The binder covers a surface of a non-specific serine/threonine protein kinase made of two helical patches and the loops beside them. One patch mixes hydrophobic side chains with arginines, and the other mixes them with acidic residues. The binder is a 116-residue nanobody that reaches this surface mainly through its three CDR loops.

Target sequence, possibly a single domain of the kinase: MKVIKQGAEAVLKLDKNKIIKERVVKNYRIKEIDGRLRKFRTKRESNLLKKINFLNVPRVFRVDEKNMLIEMEFINGKLLKDFLKNSKNFKFDLIGKEVAKMHDNNIIHGDLTTTNIIIRNKVPYFIDFGLGFISHKIEDKAVDLYLLKQALTSSFPLLSKDVFNKILDGYKESKNYNEVIERLKKVEKRGHYKE

Starting nanobody: QVQLVESGGGLVQPRGSLRLSCAASGFWSRIEYISWYRQAPGKEREMVSTIIFFEDTTNYSDSVKGRFTISRDNAKNTVYLHMNSLKPEDTAVYYCNARVGHSSPWGQGTQVTVSS

Computed backbone of the complex, before any changes:
Amino acid sequence: MKVIKQGAEAVLKLDKNKIIKERVVKNYRIKEIDGRLRKFRTKRESNLLKKINFLNVPRVFRVDEKNMLIEMEFINGKLLKDFLKNSKNFKFDLIGKEVAKMHDNNIIHGDLTTTNIIIRNKVPYFIDFGLGFISHKIEDKAVDLYLLKQALTSSFPLLSKDVFNKILDGYKESKNYNEVIERLKKVEKRGHYKE
Amino acid sequence: QVQLVESGGGLVQPRGSLRLSCAASGFWSRIEYISWYRQAPGKEREMVSTIIFFEDTTNYSDSVKGRFTISRDNAKNTVYLHMNSLKPEDTAVYYCNARVGHSSPWGQGTQVTVSS
């Protein structure tokens, strides 16, 4: 078993073709809450992943609530962030279509960034629903898109406008496209005034 | 990006009451918990009370149990701290802090002064 990522919330280990995600104690949290939050997020993430089999997401194999552990499919591909460093030839509208499908089912990713999308065989997959939740709110859908735009802009300032516009072209398939895009403009203005 | 603004502080007599407000703008649905902290002159900042959004429960420090109540109003995106039976040792700047994904923003604080 090999540790492949040690992050803010969890340790990811690769065991053959499975990912083992273990939520470990975090000293940046209030001590009295940490255990309950880790258990809550483990259960919510596993339940969410099982419900969203209509999306390109890892299959869940096993959940160990006692040890705050999820065993899931290893998506053997390139992170979008790494993909963009070396190649720009991809149908980025496919990402937008997948996000539209997710949002039309009222699923919020919660951490929709270039390190949480994997390209495998020209297909985009969403990973790490650790902050994911169910919401009908237009603002929550707009914030998901805002996070993706910020990740693109931060890492790829010259490419970000073109790539994000192609993602939005795919997002036009959302039932709520117009409302979400209008709200995204307001979310973006709020971010600018914080400078 | 959550911005937090405290209000409701002021001067109050011993055994009096105050209600502090922590108004959150942006990203309310992503808040995991909000805590009130206080800092008296020359002392370290200490936790007073926490409201845990994901399980809808509350915690209190021993120094305020039975006297303070934390609550929230989801329609107004606001957390309240109801302070009763106030004592001079409750004099401090009160801050709210939120846990939002990977960040923990702070408000600017509101002064509570209990006359001796």

All structures and binding changes here are computed by a model, and none is measured. Residues are numbered sequentially along each chain, without an antibody numbering scheme. Each round makes one mutation in the template, meaning the best design so far.

## Round 1: Asn59Leu

Binder Asn59, in CDR2, only grazes the target's Ile33 and Arg36. Adding Asn59Leu to the binder should make binding no different, so the template stays. Leucine rests against target Ile33, but binder Ile52 loses its hold on that same residue and binder Glu55 stops lying along target Arg36. The gain and losses may cancel.

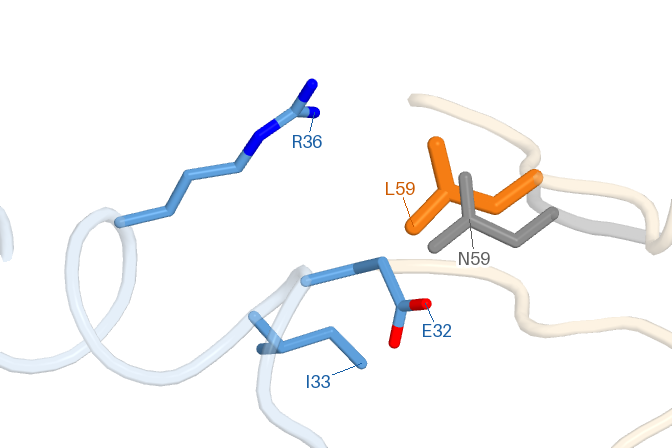
Asn59Leu beside target Glu32, Ile33 and Arg36, with the old side chain gray, the new one orange and the target's residues blue. Here and below, any dashes link polar atoms that lie close in one sampled model; only those that persist from model to model count as bonds in the text.

## Round 2: Asn59Tyr

Asn59Tyr puts an aromatic ring at the same lightly engaged position. Placed in the template, it leaves predicted binding about where it was and is not kept. Tyrosine touches target Glu32 and Ile33 and hydrogen-bonds to Arg36. Meanwhile, binder Tyr33 slips off target Ile30 and binder Arg99 off target Tyr28, which may offset the new contacts.

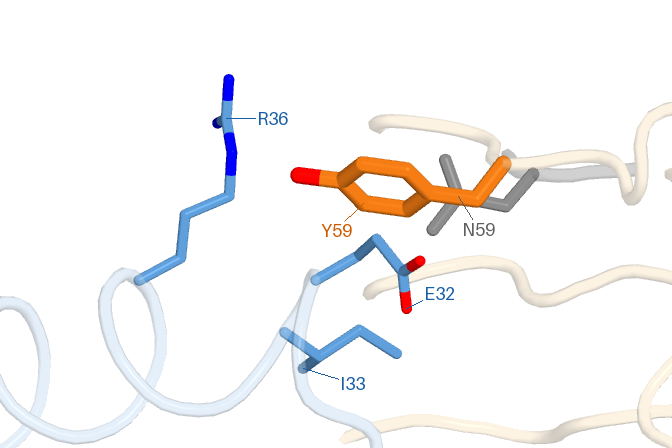
Asn59Tyr with target Glu32, Ile33 and Arg36.

## Round 3: Gly26Tyr

Binder Gly26, in CDR1, has no side chain and just brushes target Glu139. Gly26Tyr raises predicted affinity, and this design becomes the template. The ring lies against target Glu139, Val143, Val187 and Arg190. It probably helps by covering unused helical surface, where the valines and the carbon stems of the charged residues suit a broad side chain.

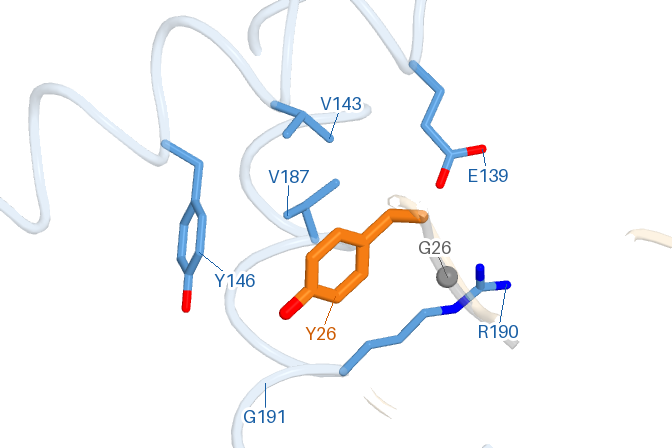
Gly26Tyr among target Glu139, Val143, Tyr146, Val187, Arg190 and Gly191.

## Round 4: Tyr33Thr

Binder Tyr33, in CDR1, sits against the target's Ile30 and Ile33. In the model, Tyr33Thr hurts binding, and it is dropped. Threonine scarcely reaches target Ile33, and binder Tyr26 loses contact with target Val143. The small side chain likely leaves the hydrophobic isoleucines poorly covered.

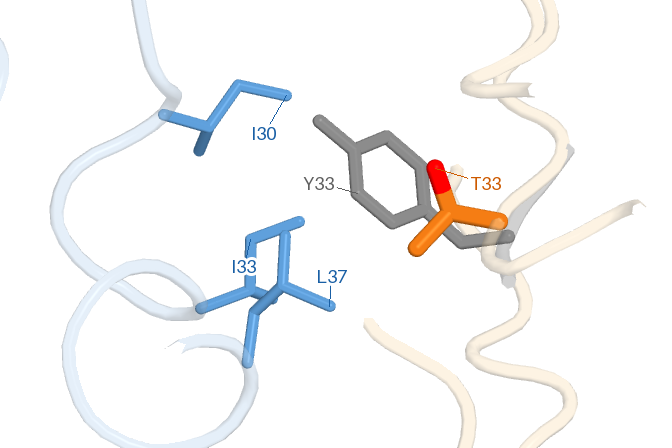
Tyr33Thr with target Ile30, Ile33 and Leu37.

## Round 5: Arg30Thr

Binder Arg30, in CDR1, lies against target Phe133 and Val143, hydrogen-bonds to the backbone of Asp140 and forms a salt bridge with Asp144. Adding Arg30Thr should make binding much weaker, so arginine stays. Threonine retains only Phe133. Binder Tyr26 also loses target Glu139 and Val187, and binder His102 loses target Leu131. Threonine seems too short to fill the site, and the surrounding interface may loosen as a result.

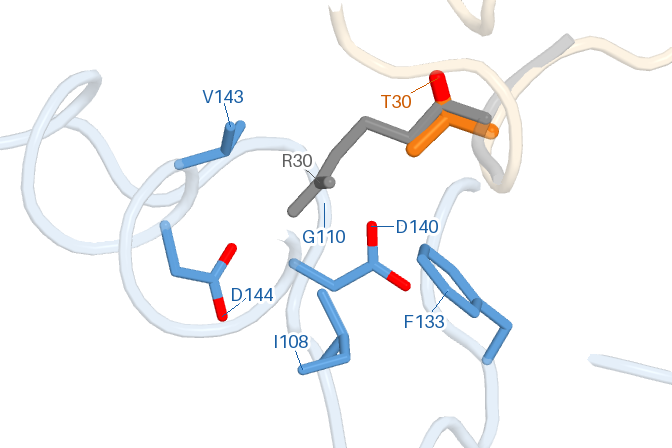
Arg30Thr with target Ile108, Gly110, Phe133, Asp140, Val143 and Asp144.

## Round 6: Phe54Tyr

Binder Phe54, in CDR2, nestles among target Ile33, Arg36, Leu37 and Phe40. Phe54Tyr shifts predicted binding unfavorably and is set aside. Tyrosine keeps Leu37 and Phe40 and gains a hydrogen bond to the Leu37 backbone, but gives up Ile33 and Arg36. Binder Glu55 also lies less closely along Arg36. Accommodating the hydroxyl may pull the ring out of its best position on this largely nonpolar patch.

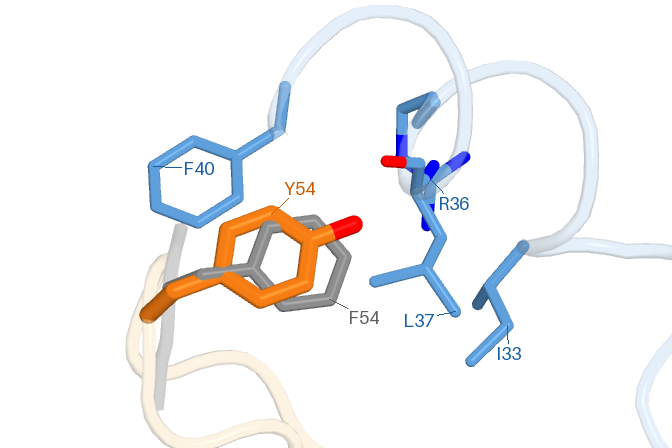
Phe54Tyr against target Ile33, Arg36, Leu37 and Phe40.

## Round 7: Arg30Lys

Arg30Lys keeps the positive charge with which binder Arg30 meets target Asp140 and Asp144, next to Phe133 and Val143. It sharply lowers predicted affinity, and the template is unchanged. Lysine touches Phe133 and hydrogen-bonds to the backbone of target Gly110, but misses Asp140, Val143 and Asp144. Binder His102 also loses target Asp111 and Leu131. Charge alone appears insufficient, perhaps because lysine's narrow tip cannot fill the space as arginine's flat guanidinium group does.

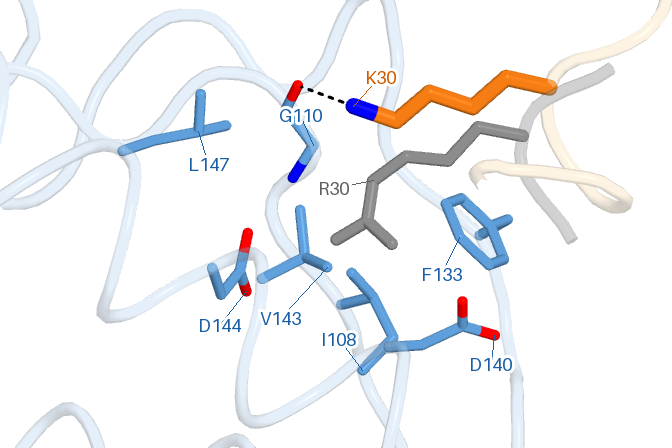
Arg30Lys with target Gly110, Phe133, Asp140, Val143 and Asp144.

## Round 8: Asn59Arg

In the current template, binder Asn59 has no lasting contact with the target. Asn59Arg neither helps nor hurts computed binding and is not carried forward. Arginine forms a salt bridge with target Glu32 but also comes near the positively charged Arg36, so attraction and repulsion may balance. With leucine and tyrosine also neutral, the position looks peripheral.

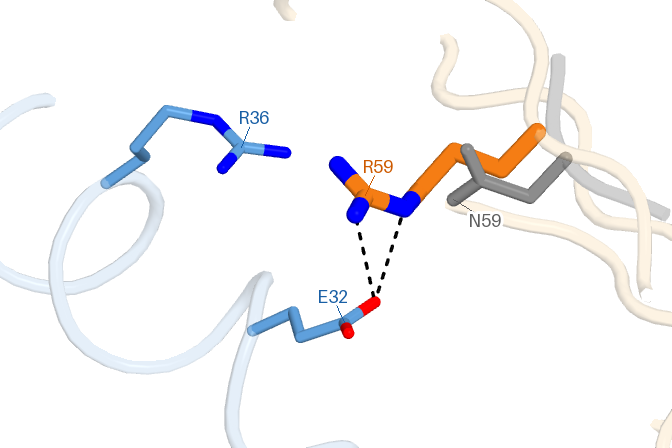
Asn59Arg near target Glu32 and Arg36.

## Round 9: Ile52Val

Binder Ile52, in CDR2, leans on target Ile33. Trimming it with Ile52Val should make little difference to binding, and isoleucine stays. Valine makes the same hydrophobic contact, which suggests that the extra carbon contributes little.

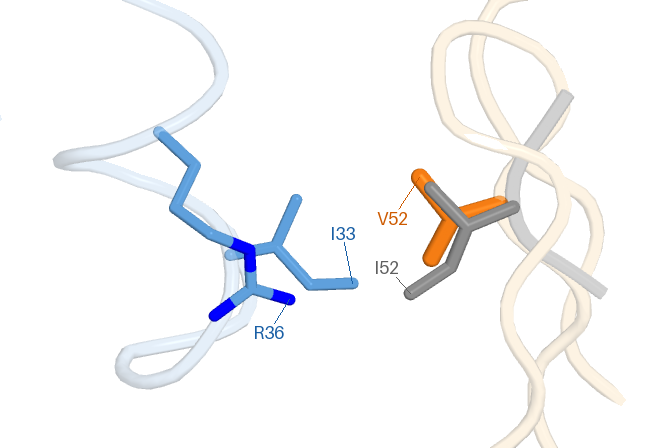
Ile52Val with target Ile33 and Arg36.

## Round 10: Arg99Leu

Binder Arg99, in CDR3, touches target Tyr28 and forms a salt bridge with Glu9, while sitting close to the like charge of Arg41. Arg99Leu shifts predicted binding favorably and joins Gly26Tyr in the template. Leucine fits against target Tyr28 and Arg29. Binder Tyr33 gains a hydrogen bond to the backbone of target Ile30, and binder His102 now touches target Glu9, though binder Tyr26 loses Val143. Relief of the repulsion and a closer nonpolar fit probably outweigh the lost salt bridge.

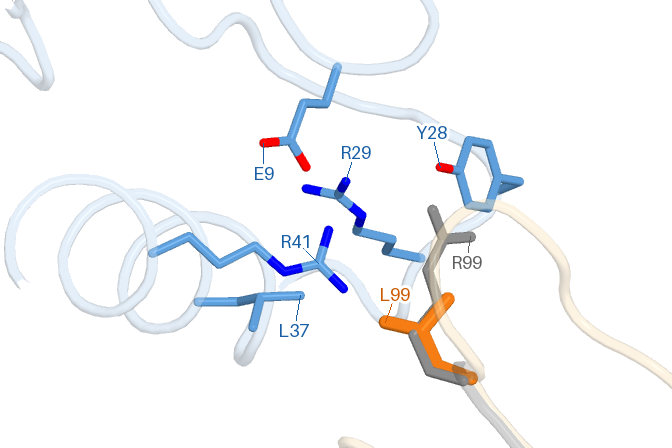
Arg99Leu with target Glu9, Tyr28, Arg29, Leu37 and Arg41.

## Round 11: Glu55Gly

Binder Glu55, in CDR2, lies along target Arg36 and forms a salt bridge with it. Glu55Gly lowers predicted affinity and is discarded. Glycine makes no sustained contact. Binder Ile52 and Thr57 now touch Arg36, but apparently cannot replace a side chain that both covers the arginine and pairs with its charge. Farther away, binder Tyr26 loses target Glu139 and Val187.

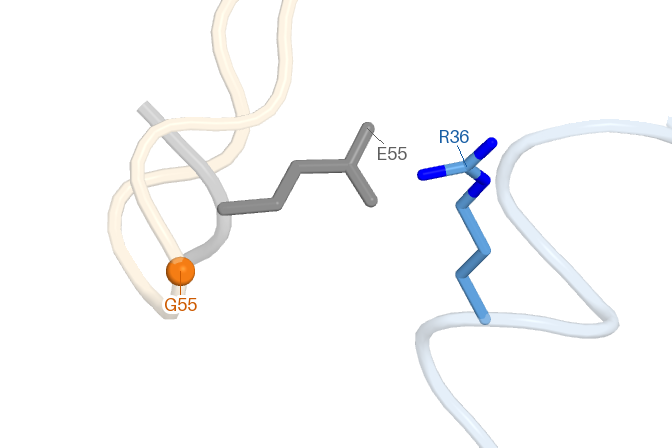
Glu55Gly next to target Arg36.

## Round 12: Glu32Asp

Binder Glu32, in CDR1, rests on target Leu37 and Arg41 and forms salt bridges with Arg41 and Arg44. The model finds that Glu32Asp helps binding, so it enters the template alongside Gly26Tyr and Arg99Leu. Aspartate keeps the Leu37 contact and the Arg41 salt bridge but no longer reaches Arg44, while binder Tyr26 regains target Val143. The local contacts do not explain the gain, although a shorter acid might let CDR1 settle better.

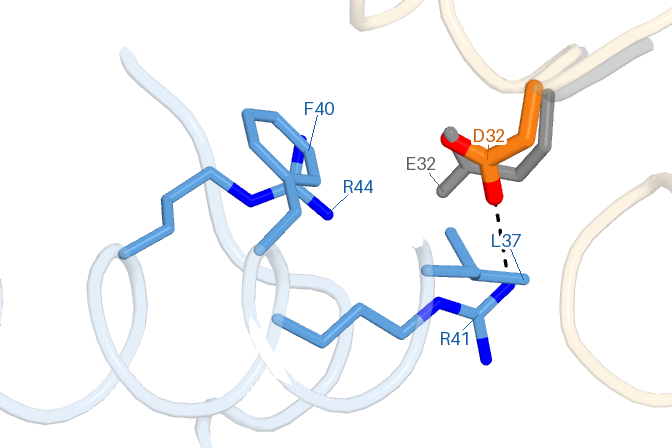
Glu32Asp with target Leu37, Phe40, Arg41 and Arg44.

## Round 13: Tyr26Phe

Binder Tyr26 covers target Glu139, Val143, Val187 and Arg190. Removing its hydroxyl with Tyr26Phe should leave binding about the same, and tyrosine is retained. Phenylalanine keeps those contacts and adds target Tyr146, while binder Phe27 picks up target Leu147. The benefit at this position therefore seems to come from the ring, with the hydroxyl optional.

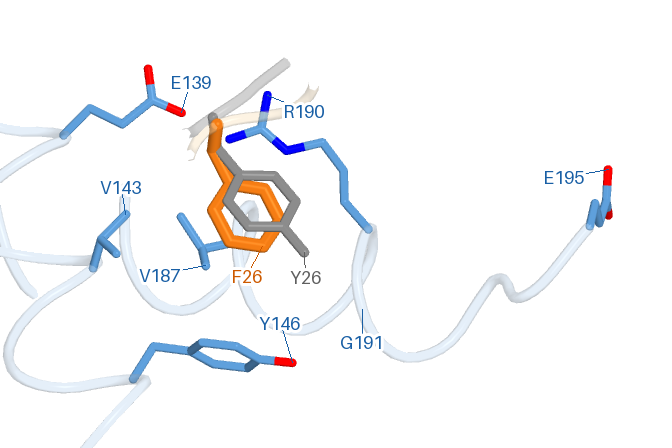
Tyr26Phe among target Glu139, Val143, Tyr146, Val187 and Arg190.

## Round 14: Phe54Ile

Phe54Ile puts a branched aliphatic side chain in place of the binder ring that spans target Ile33, Arg36, Leu37 and Phe40. It shifts predicted binding very unfavorably, so phenylalanine stays. Isoleucine reaches only Leu37 and Phe40. It is hydrophobic, but probably lacks the breadth to bridge successive turns of the helix.

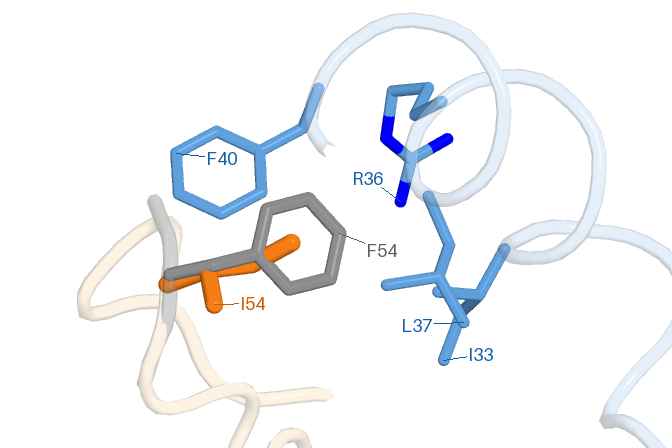
Phe54Ile against target Ile33, Arg36, Leu37 and Phe40.

## Round 15: Tyr33Phe

Binder Tyr33 now hydrogen-bonds to the backbone of target Ile30, besides touching that residue and target Ile33. Tyr33Phe lowers predicted affinity and is not kept. Phenylalanine holds only target Ile33. Binder Phe54 loses its contact with that isoleucine, and binder Leu99 comes away from target Tyr28 and Arg29. Taken with the threonine result, this suggests that the ring supplies reach and the hydroxyl helps secure the neighboring target loop.

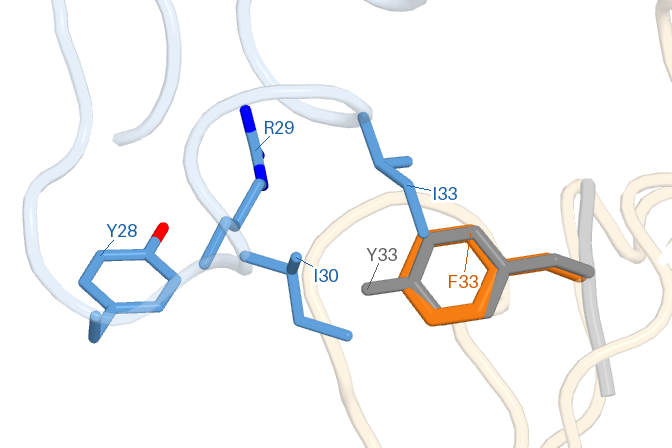
Tyr33Phe with target Tyr28, Arg29, Ile30 and Ile33.

## Round 16: Arg30Phe

Binder Arg30 hydrogen-bonds to the backbones of target Gly110 and Asp140, pairs with Asp144 and touches Phe133 and Val143. Arg30Phe neither helps nor hurts modelled binding, and the template keeps arginine. The ring contacts target Ile108, Gly110, Phe133, Asp140 and Val143. Binder Tyr26 gains a hydrogen bond to target Arg190 but loses Val143.

Broad packing can apparently stand in for the polar bonds. Arginine and phenylalanine both have a flat group and both reach Asp140 and Val143, which threonine and lysine miss, so filling the site may matter more than charge.

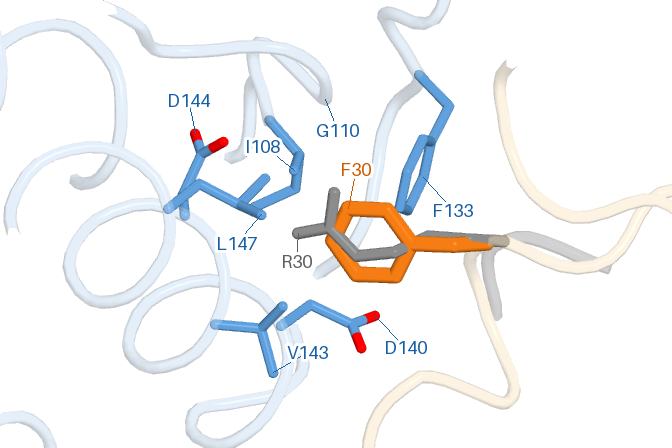
Arg30Phe with target Ile108, Gly110, Phe133, Asp140, Val143 and Asp144.

## Round 17: Glu55Asp

Glu55Asp shortens the binder acid that runs alongside target Arg36 and pairs with it. This mutation should make binding much weaker, and glutamate stays. Aspartate keeps the salt bridge but no longer lies along the arginine, which binder Thr57 now contacts. Binder Tyr33 loses its hydrogen bond to target Ile30, binder Phe54 loses target Ile33, and binder Leu99 loses target Tyr28. Holding the salt bridge with a shorter side chain may drag the binder out of position, which could explain why aspartate costs even more than glycine did.

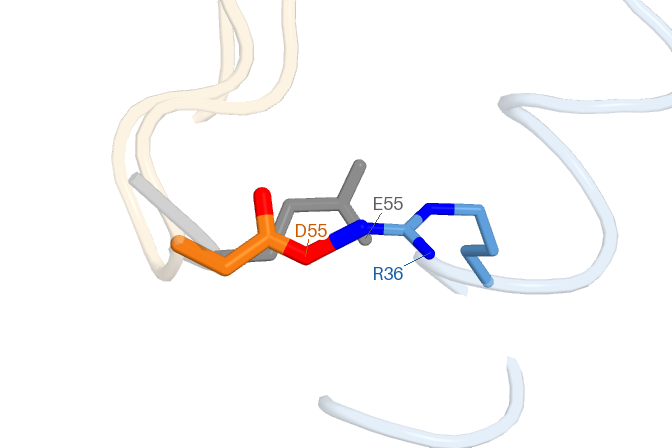
Glu55Asp next to target Arg36.

## Round 18: Phe54Leu

Phe54Leu places another aliphatic side chain where the binder's ring meets target Ile33, Arg36, Leu37 and Phe40. It shifts predicted binding strongly in the unfavorable direction and is dropped. Leucine touches only Phe40. As with isoleucine, the likely problem is that it covers too little of the patch.

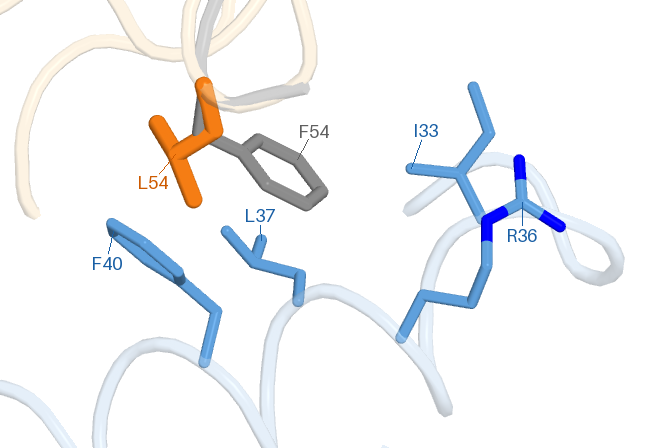
Phe54Leu against target Ile33, Arg36, Leu37 and Phe40.

## The final design

The best design is the template from round 12, carrying Gly26Tyr, Glu32Asp and Arg99Leu. It is predicted to bind far better than the starting nanobody, and the model is confident in its interface.

Final nanobody: QVQLVESGGGLVQPRGSLRLSCAASYFWSRIDYISWYRQAPGKEREMVSTIIFFEDTTNYSDSVKGRFTISRDNAKNTVYLHMNSLKPEDTAVYYCNALVGHSSPWGQGTQVTVSS

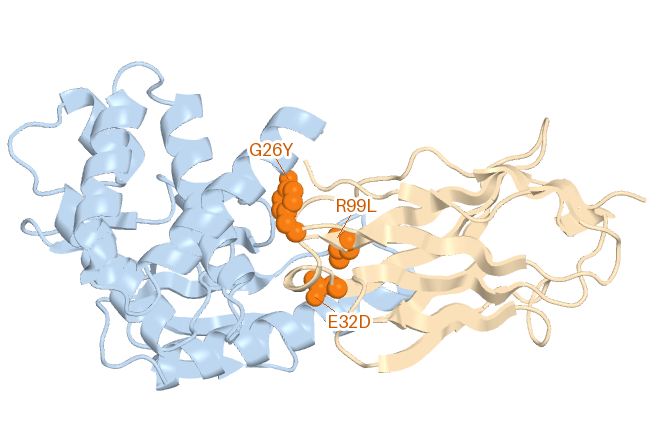
The whole final complex, with the target pale blue, the binder pale orange and the side chains that differ from the start as orange spheres.

## What this target wants

On the helix bearing target Ile33, Arg36, Leu37 and Phe40, the predictions favor phenylalanine at binder position 54. Tyrosine is preferred at binder 33, where it covers the target's isoleucines and bonds to the Ile30 backbone. The target's arginines are best met by acids of particular lengths: glutamate at binder 55 for Arg36, and aspartate at binder 32 for Arg41. At binder 99, near target Tyr28 and Arg41, nonpolar leucine is favored over arginine.

On the other patch, the predictions favor a large, flat-ended side chain at binder 30, either arginine or phenylalanine, between target Phe133 and Val143. They also favor an aromatic ring at binder 26 over target Val143 and Val187. Binder 59 tolerates varied side chains without gain, and binder 52 accepts valine or isoleucine.

The predictions argue most strongly against threonine or lysine at binder 30, aliphatic residues at 54 and aspartate at 55. They also disfavor tyrosine at 54, glycine at 55, and threonine or phenylalanine at 33. Across this surface, matching charge or hydrophobicity appears to be insufficient unless the side chain's length and shape also fit.